Editing a minibinder against a bacterial ester cyclase

Target, a bacterial ester cyclase: MAVIRRWCDEGWTKGHVDVADEIIHPNFKVHGAGGQVVEPGIEGLKQLIQTWRTGFPDAVQRVDDIFAVGDKVCVRLTWEGTHLGEFLGVPPSGKKVSVGTIGIDRVVDGKVVEGWGELDMYGLFMTIGGIKSTTESGG

Starting minibinder: MLYLLRQVFGYLSKTRPARRGIRIMRTFKGSDKELVDELYEFMKKNARSDVDEFLLNVTDYFRRKMRQ

Predicted structure:
Amino acid sequence: MAVIRRWCDEGWTKGHVDVADEIIHPNFKVHGAGGQVVEPGIEGLKQLIQTWRTGFPDAVQRVDDIFAVGDKVCVRLTWEGTHLGEFLGVPPSGKKVSVGTIGIDRVVDGKVVEGWGELDMYGLFMTIGGIKSTTESGG
Amino acid sequence: MLYLLRQVFGYLSKTRPARRGIRIMRTFKGSDKELVDELYEFMKKNARSDVDEFLLNVTDYFRRKMRQ
Repeated sequence: MAVIRRWCDEGWTKGHVDVADEIIHPNFKVHGAGGQVVEPGIEGLKQLIQTWRTGFPDAVQRVDDIFAVGDKVCVRLTWEGTHLGEFLGVPPSGKKVSVGTIGIDRVVDGKVVEGWGELDMYGLFMTIGGIKSTTESGG
Repeated sequence: MLYLLRQVFGYLSKTRPARRGIRIMRTFKGSDKELVDELYEFMKKNARSDVDEFLLNVTDYFRRKMRQ
């Protein structure tokens, strides 16, 4: 469990991406939405964090619940930030976002080797203006 | 390296163009630059919904970044 808390705090909240060299297995697999299994690599994860932090420089990840069963750690967290920079081509909107998520990470010998997670990307990009909706202007 | 692009398509894979985009990314045999170019041209021709248009725009963002 300490490895996952360290990843959330040092990697994501503080942006100290080099912590990945210590706690992420180089062949880390992510079971993504849409049935994809991806091996991002250590550098891919560092670039991911840097991309998110460019868009949301004040981002924090709060661990709301964490528990382990066997070699798997379940984490419920809240990610919060303000859209103050360009994110995936979407210009800064100034909007505050708060996204809850639940993930499962498999940890072996102090390293994260495999992960499962969900994220409401639709809600995020509806909020900051990447995805447009005719009902947005009425609401 | 296109991990974030794959995540975005995966999380927004409710439309036929988005699901076809995932298949392209899964089966493509070539460089990342070539993949993004092919995916961009596919989405440009096939985007129909606001979600598809966003996916096209994100793909274009990566295409431009990789040419710098």

All structures and binding outcomes described here were predicted by computation, not measured.

1. The edit Y3F was computed to be neutral against the starting design, which was retained. In the binder's first helix, Tyr3 lay against the target's Val38, Pro40 and Leu48, and phenylalanine met the same residues. This suggested that the ring supplied the useful contact with this nonpolar patch and that the hydroxyl added little.

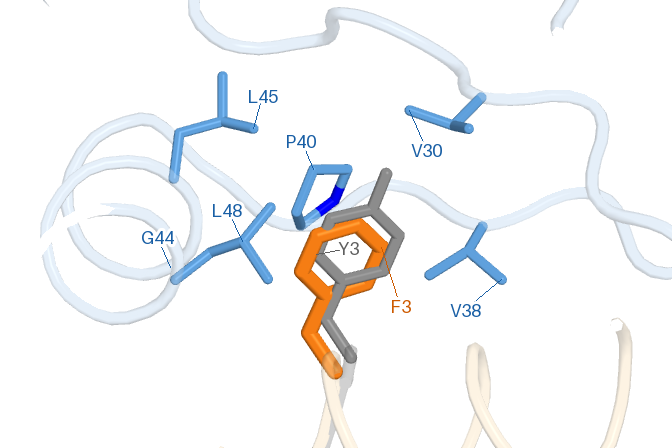
Y3F is shown near the target's Val38, Pro40 and Leu48, with the old side chain in gray, the new one in orange and target residues in blue. Each close-up shows one of several predicted models, with close polar atoms joined by dashes; a bond that most other predictions lack is treated as absent in the text.

2. Made together in the first helix, Y3K, R6E and Q7E were computed to be strongly unfavorable and were discarded. The binder's Tyr3 had covered the nonpolar patch, its Arg6 had touched target Val38 and made a backbone hydrogen bond to target Gln36, and its Gln7 had grazed target Leu48 and Met121. The variant could not be placed reliably on the target. Burying new charges against nonpolar surface was a plausible cause, but no single edit could be blamed.

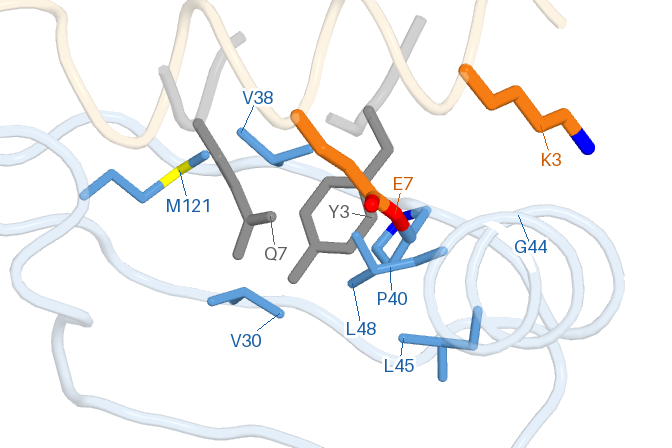
Y3K and Q7E are shown with target residues including Val38, Pro40, Leu48 and Met121.

3. The combination of I22V, Y61M and F62E was computed to be unfavorable, so the starting design stood. Ile22, in the binder's second helix, had rested on target Gln36. In its fourth helix, Tyr61 and Phe62 had covered target Leu88, with Tyr61 also reaching target Gly89. No dependable binding position emerged after the edits. Losing both rings and bringing a charge near that leucine may have been costly, although the effects were not separated.

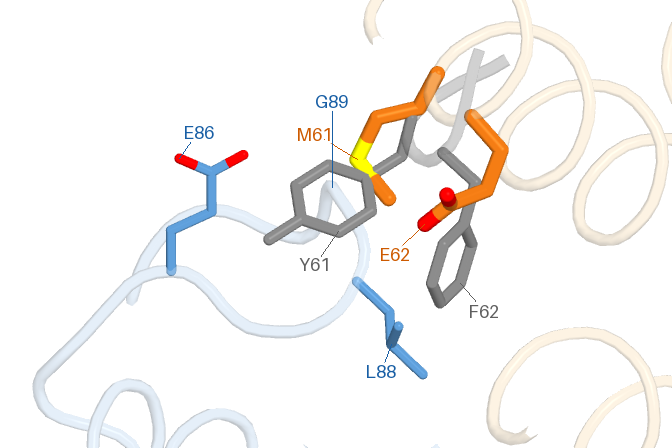
Y61M and F62E are shown beside the target's Glu86, Leu88 and Gly89.

4. M1N, I22N and M25L were jointly computed to be favorable, and this variant became the best design so far. Where the binder's Ile22 had simply leaned on target Gln36, Asn22 hydrogen-bonded to that residue and to the backbone of target Gly34. An amide can both donate and accept hydrogen bonds, which suits such a polar edge. The binder's Asn1, like the methionine before it, only brushed the target around Gln47, while its Leu25 made a faint new contact with target Gln36. Binder Arg26 also settled against Gln36, and binder Arg6 lost its backbone hydrogen bond there. The new bonds at position 22 were the likeliest benefit, though this trial did not isolate them.

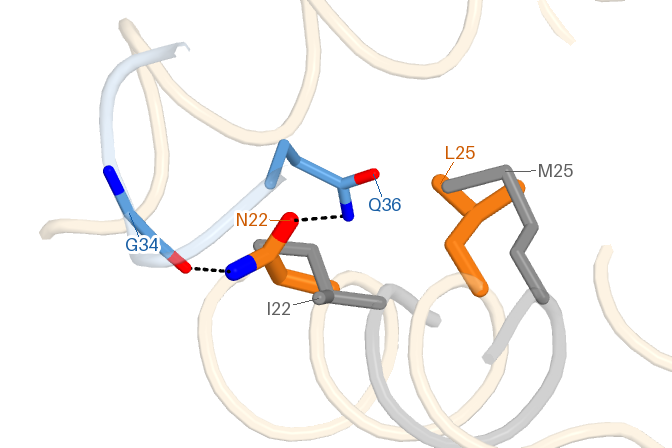
I22N and M25L are shown with the target's Gly34 and Gln36.

5. F54Y, in the fourth helix, was computed to be highly unfavorable relative to the best design so far and was dropped. The binder's Phe54 had nestled against target Phe125, Gly130 and Ile131, whereas with tyrosine the placement of the binder became uncertain. Since only a hydroxyl had been added, the site probably lacked either room or a hydrogen-bond partner for it.

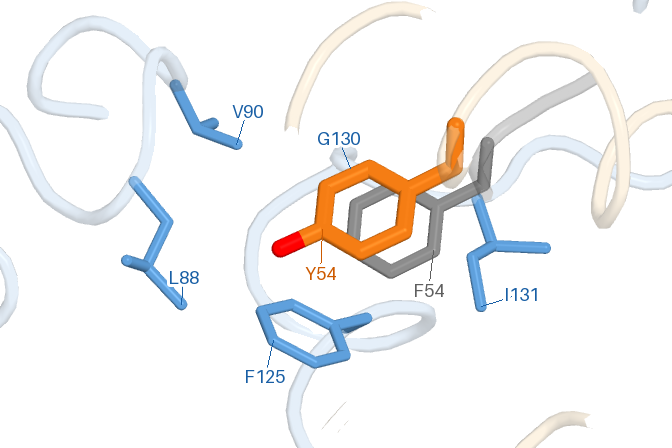
F54Y is shown among the target's Leu88, Val90, Phe125, Gly130 and Ile131.

6. A trial combining R6Y, L12W and F62W was computed to be very unfavorable, and none of its edits was kept. Beforehand, binder Arg6 had hydrogen-bonded to target Gln36, binder Leu12 had fitted against target Met121, Tyr122 and Ile131, and binder Phe62 had touched target Leu88. The variant gave no trustworthy arrangement of the complex. The bulky rings may have crowded the interface, but their separate effects remained unknown.

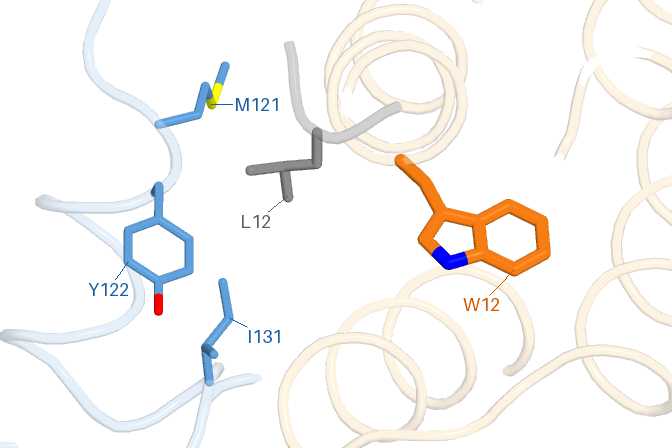
L12W is shown near the target's Met121, Tyr122 and Ile131, with the variant laid onto the earlier design's pose.

7. On its own, R6L was computed to be unfavorable. The binder's Arg6 had lain along target Gln36 and Val38 and hydrogen-bonded to the glutamine, whereas leucine kept only the valine contact. A new contact between binder Leu4 and target Phe87 apparently did not make up for the loss, and arginine stayed.

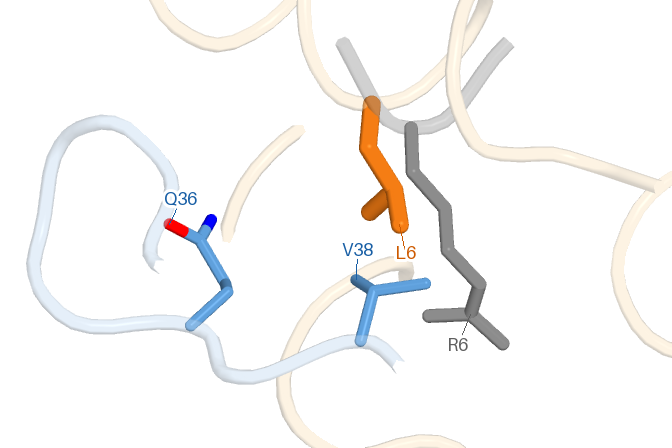
R6L is shown beside the target's Gln36 and Val38.

8. Y11S, in the first helix, was computed to be strongly favorable and was carried into the best design so far. The binder's Tyr11 had stretched across target Ala33, Glu118, Leu119 and Met121 and hydrogen-bonded to the backbone of target Gly117. Serine instead bonded to the backbone of Leu119 and Met121, while staying in contact with the methionine. Elsewhere, binder Asn1 gained a hydrogen bond to target Gln47, and binder Leu4 and Gln7 gained contacts with target Phe87 and Met121, respectively. The smaller side chain probably let the whole helix seat more closely. A residue with extensive contacts of its own could thus still have been holding its neighbors back.

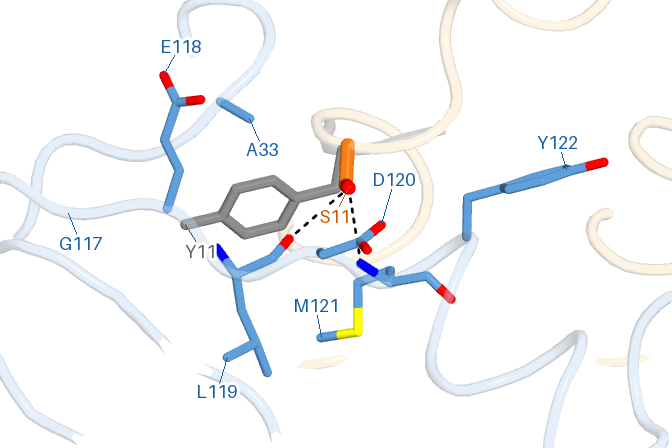
Y11S is shown with target residues including Ala33, Gly117, Leu119 and Met121.

9. Taken together, N1M, R6Y and N22I were computed to be strongly unfavorable and were set aside. The binder's Met1 lacked the hydrogen bond to target Gln47, and its Ile22 touched target Gln36 without the former bonds to that residue and target Gly34. Binder Tyr6 still met target Gln36 and Val38, but bonded to the glutamine through its backbone. The loss of side-chain hydrogen bonds seemed to outweigh a contact gained between binder Tyr3 and target Leu45.

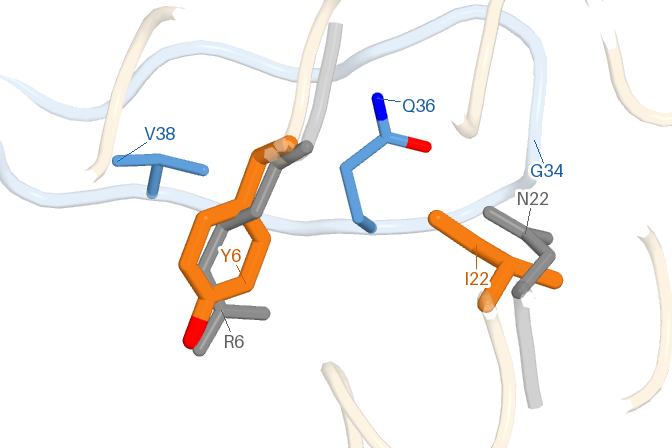
R6Y and N22I are shown with the target's Gly34, Gln36 and Val38.

10. The set of L4V, N22T and F62Y was computed to be highly unfavorable and was not adopted. Binder Leu4 had reached target Leu48, Thr51, Trp52, Phe87 and Leu88, but the shorter valine missed Trp52 and Phe87. Binder Thr22 touched target Gln36 without asparagine's hydrogen bonds, while binder Tyr62 kept the contact with Leu88. The binder's Asn1 and Arg6 also lost their hydrogen bonds, and its Tyr3 left target Val30. Poorer nonpolar filling and lost polar contacts could both have contributed.

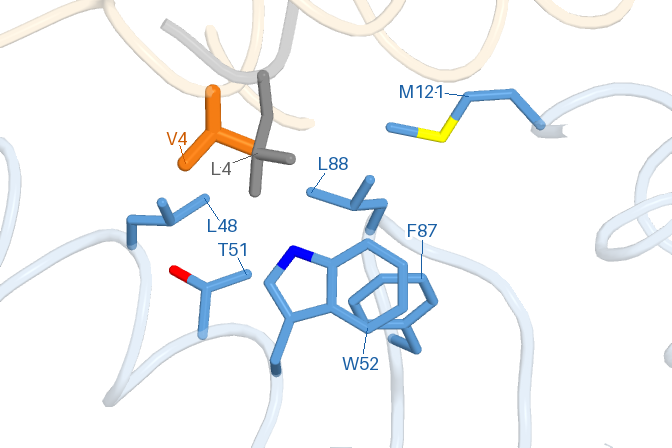
L4V is shown among target residues including Leu48, Thr51, Trp52, Phe87 and Leu88.

11. R6L, now made in the design carrying Ser11, was computed to be unfavorable and was again left out. This time leucine touched both Gln36 and Val38 of the target, but it could not replace arginine's hydrogen bond to Gln36. Binder Asn22 also lost its backbone bond to that glutamine. Nonpolar contact alone therefore appeared insufficient at position 6.

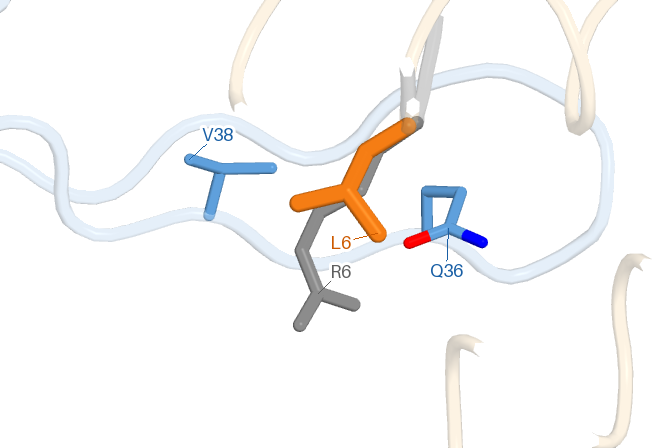
R6L is shown with the target's Gln36 and Val38.

12. With D50E, in the fourth helix, the outcome was computed to be essentially unchanged, and the best design so far kept aspartate. Both acidic side chains lay against target Lys132. The position seemed to tolerate extra length, although the trial did not test whether the negative charge mattered.

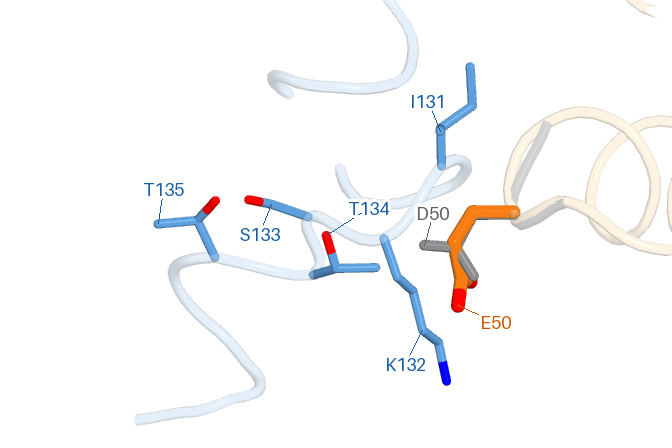
D50E is shown beside the target segment from Ile131 to Thr135, including Lys132.

13. The single edit N22I was computed to be unfavorable and was rejected. Binder Asn22 had hydrogen-bonded to target Gly34 and Gln36, which isoleucine only skimmed. Binder Arg6 lost its bond to Gln36 as well, and binder Arg26 lost contact with target Gly35. This isolated a predicted benefit of asparagine and suggested that it steadied neighboring contacts. The penalty was smaller than in trial 9, implying that N1M, R6Y or both had added to the loss there.

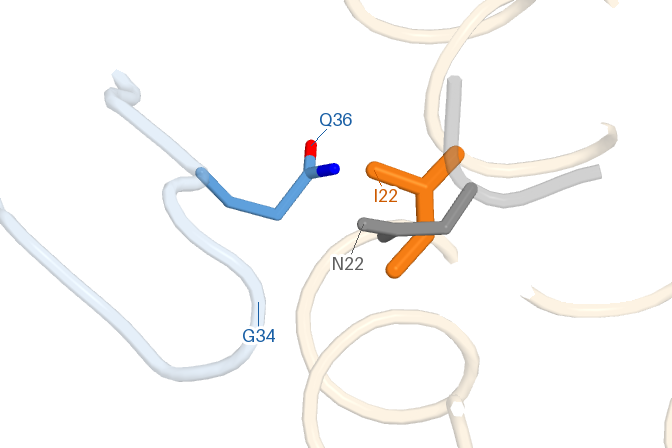
N22I is shown next to the target's Gly34 and Gln36.

14. In the first helix, L12F was computed to be very unfavorable, so leucine remained. Phenylalanine met the same target residues as leucine had: Met121, Tyr122 and Ile131. However, the binder's Gln7 and Val8 lost contact with Met121, and its Ser11 lost the hydrogen bond to the backbone of target Leu119. The larger ring probably propped the helix away from the target, keeping its own contacts at its neighbors' expense.

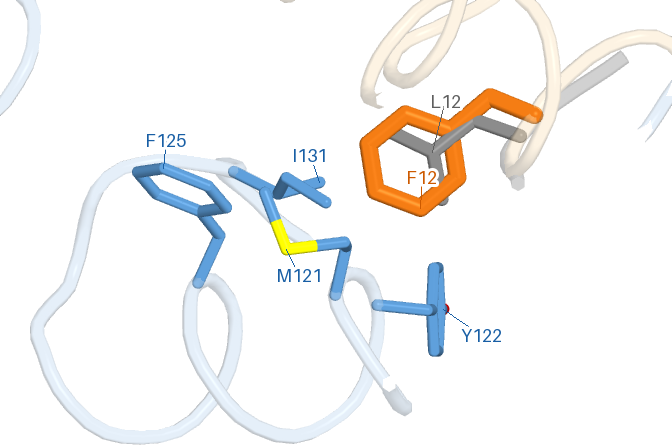
L12F is shown among the target's Met121, Tyr122, Phe125 and Ile131.

15. R6T was computed to be unfavorable and was not carried forward. Threonine preserved the contacts with target Gln36 and Val38 but not arginine's hydrogen bond. Binder Asn22 lost its backbone bond to Gln36, although binder Tyr3 gained contact with target Leu45. Threonine's hydroxyl was presumably held too close to the helix, suggesting that reach mattered here as well as polarity.

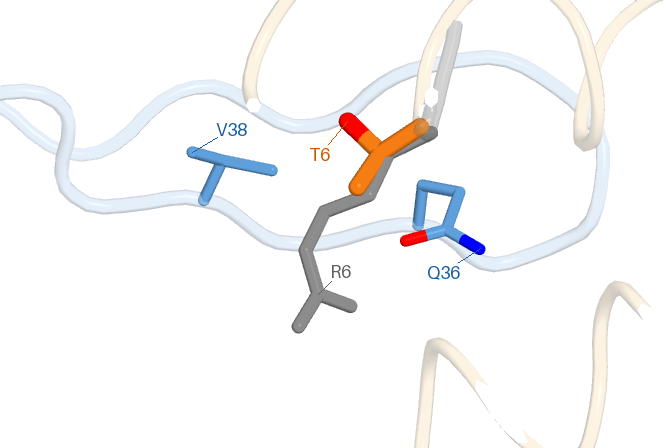
R6T is shown alongside the target's Gln36 and Val38.

16. N22Q, which lengthened the side chain by one methylene group, was computed to be unfavorable, and asparagine was retained. Binder Gln22 still bonded to the backbone of target Gly34 but merely rested against target Gln36. Binder Arg6 lost both its bond and its packing with Gln36, and binder Gln7 parted from target Met121. The amide apparently needed asparagine's shorter spacing to engage Gly34 and Gln36 together.

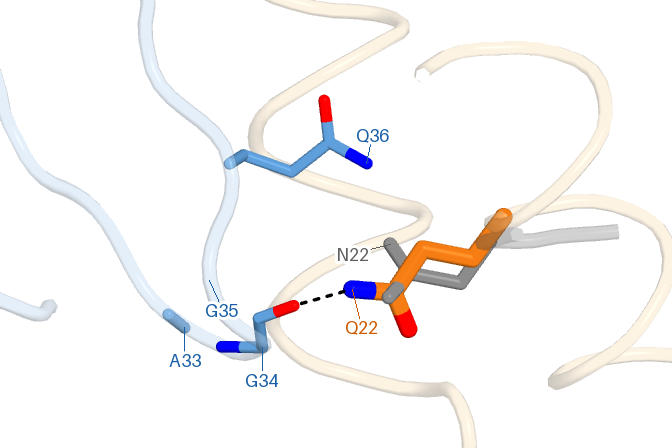
N22Q is shown with the target's Ala33, Gly34, Gly35 and Gln36.

The best design overall came from trial 8. It carried M1N, Y11S, I22N and M25L, and its binding was computed to be far more favorable than that of the starting design.

Final minibinder: NLYLLRQVFGSLSKTRPARRGNRILRTFKGSDKELVDELYEFMKKNARSDVDEFLLNVTDYFRRKMRQ

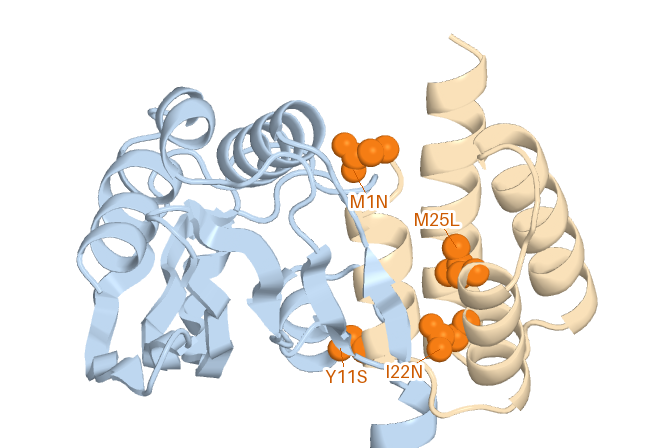
The whole final complex is shown with the target in pale blue, the binder in pale orange and the side chains that differ from the start as orange spheres.

Against this target, the predictions favored a closely seated first helix with nonpolar side chains of fitting size. Binder position 3 accepted either tyrosine or phenylalanine against target Val38 and Leu48. Leucine at position 4 reached target Trp52 and Phe87, though it was never edited alone, and leucine at position 12 suited target Met121, Tyr122 and Ile131. At position 11, a small serine bonding to the backbone of target Leu119 and Met121 was strongly preferred to tyrosine.

Around target Gly34 and Gln36, the predictions favored hydrogen-bonding side chains of particular lengths: asparagine at binder position 22 and arginine at position 6. In the fourth helix, they favored phenylalanine at position 54 against target Phe125 and Ile131, and accepted either acidic residue at position 50. Aromatic rings at binder positions 61 and 62 covered target Leu88, and binder Asn1 bonded to target Gln47, but support for these came only from combined edits.

The changes to avoid, as predicted, were large rings at binder positions 11 and 12, a hydroxyl on the ring at position 54, and replacements at positions 6 and 22 that gave up side-chain hydrogen bonds to target Gln36. Less certainly, the predictions also disfavored new charges facing the target's nonpolar patches.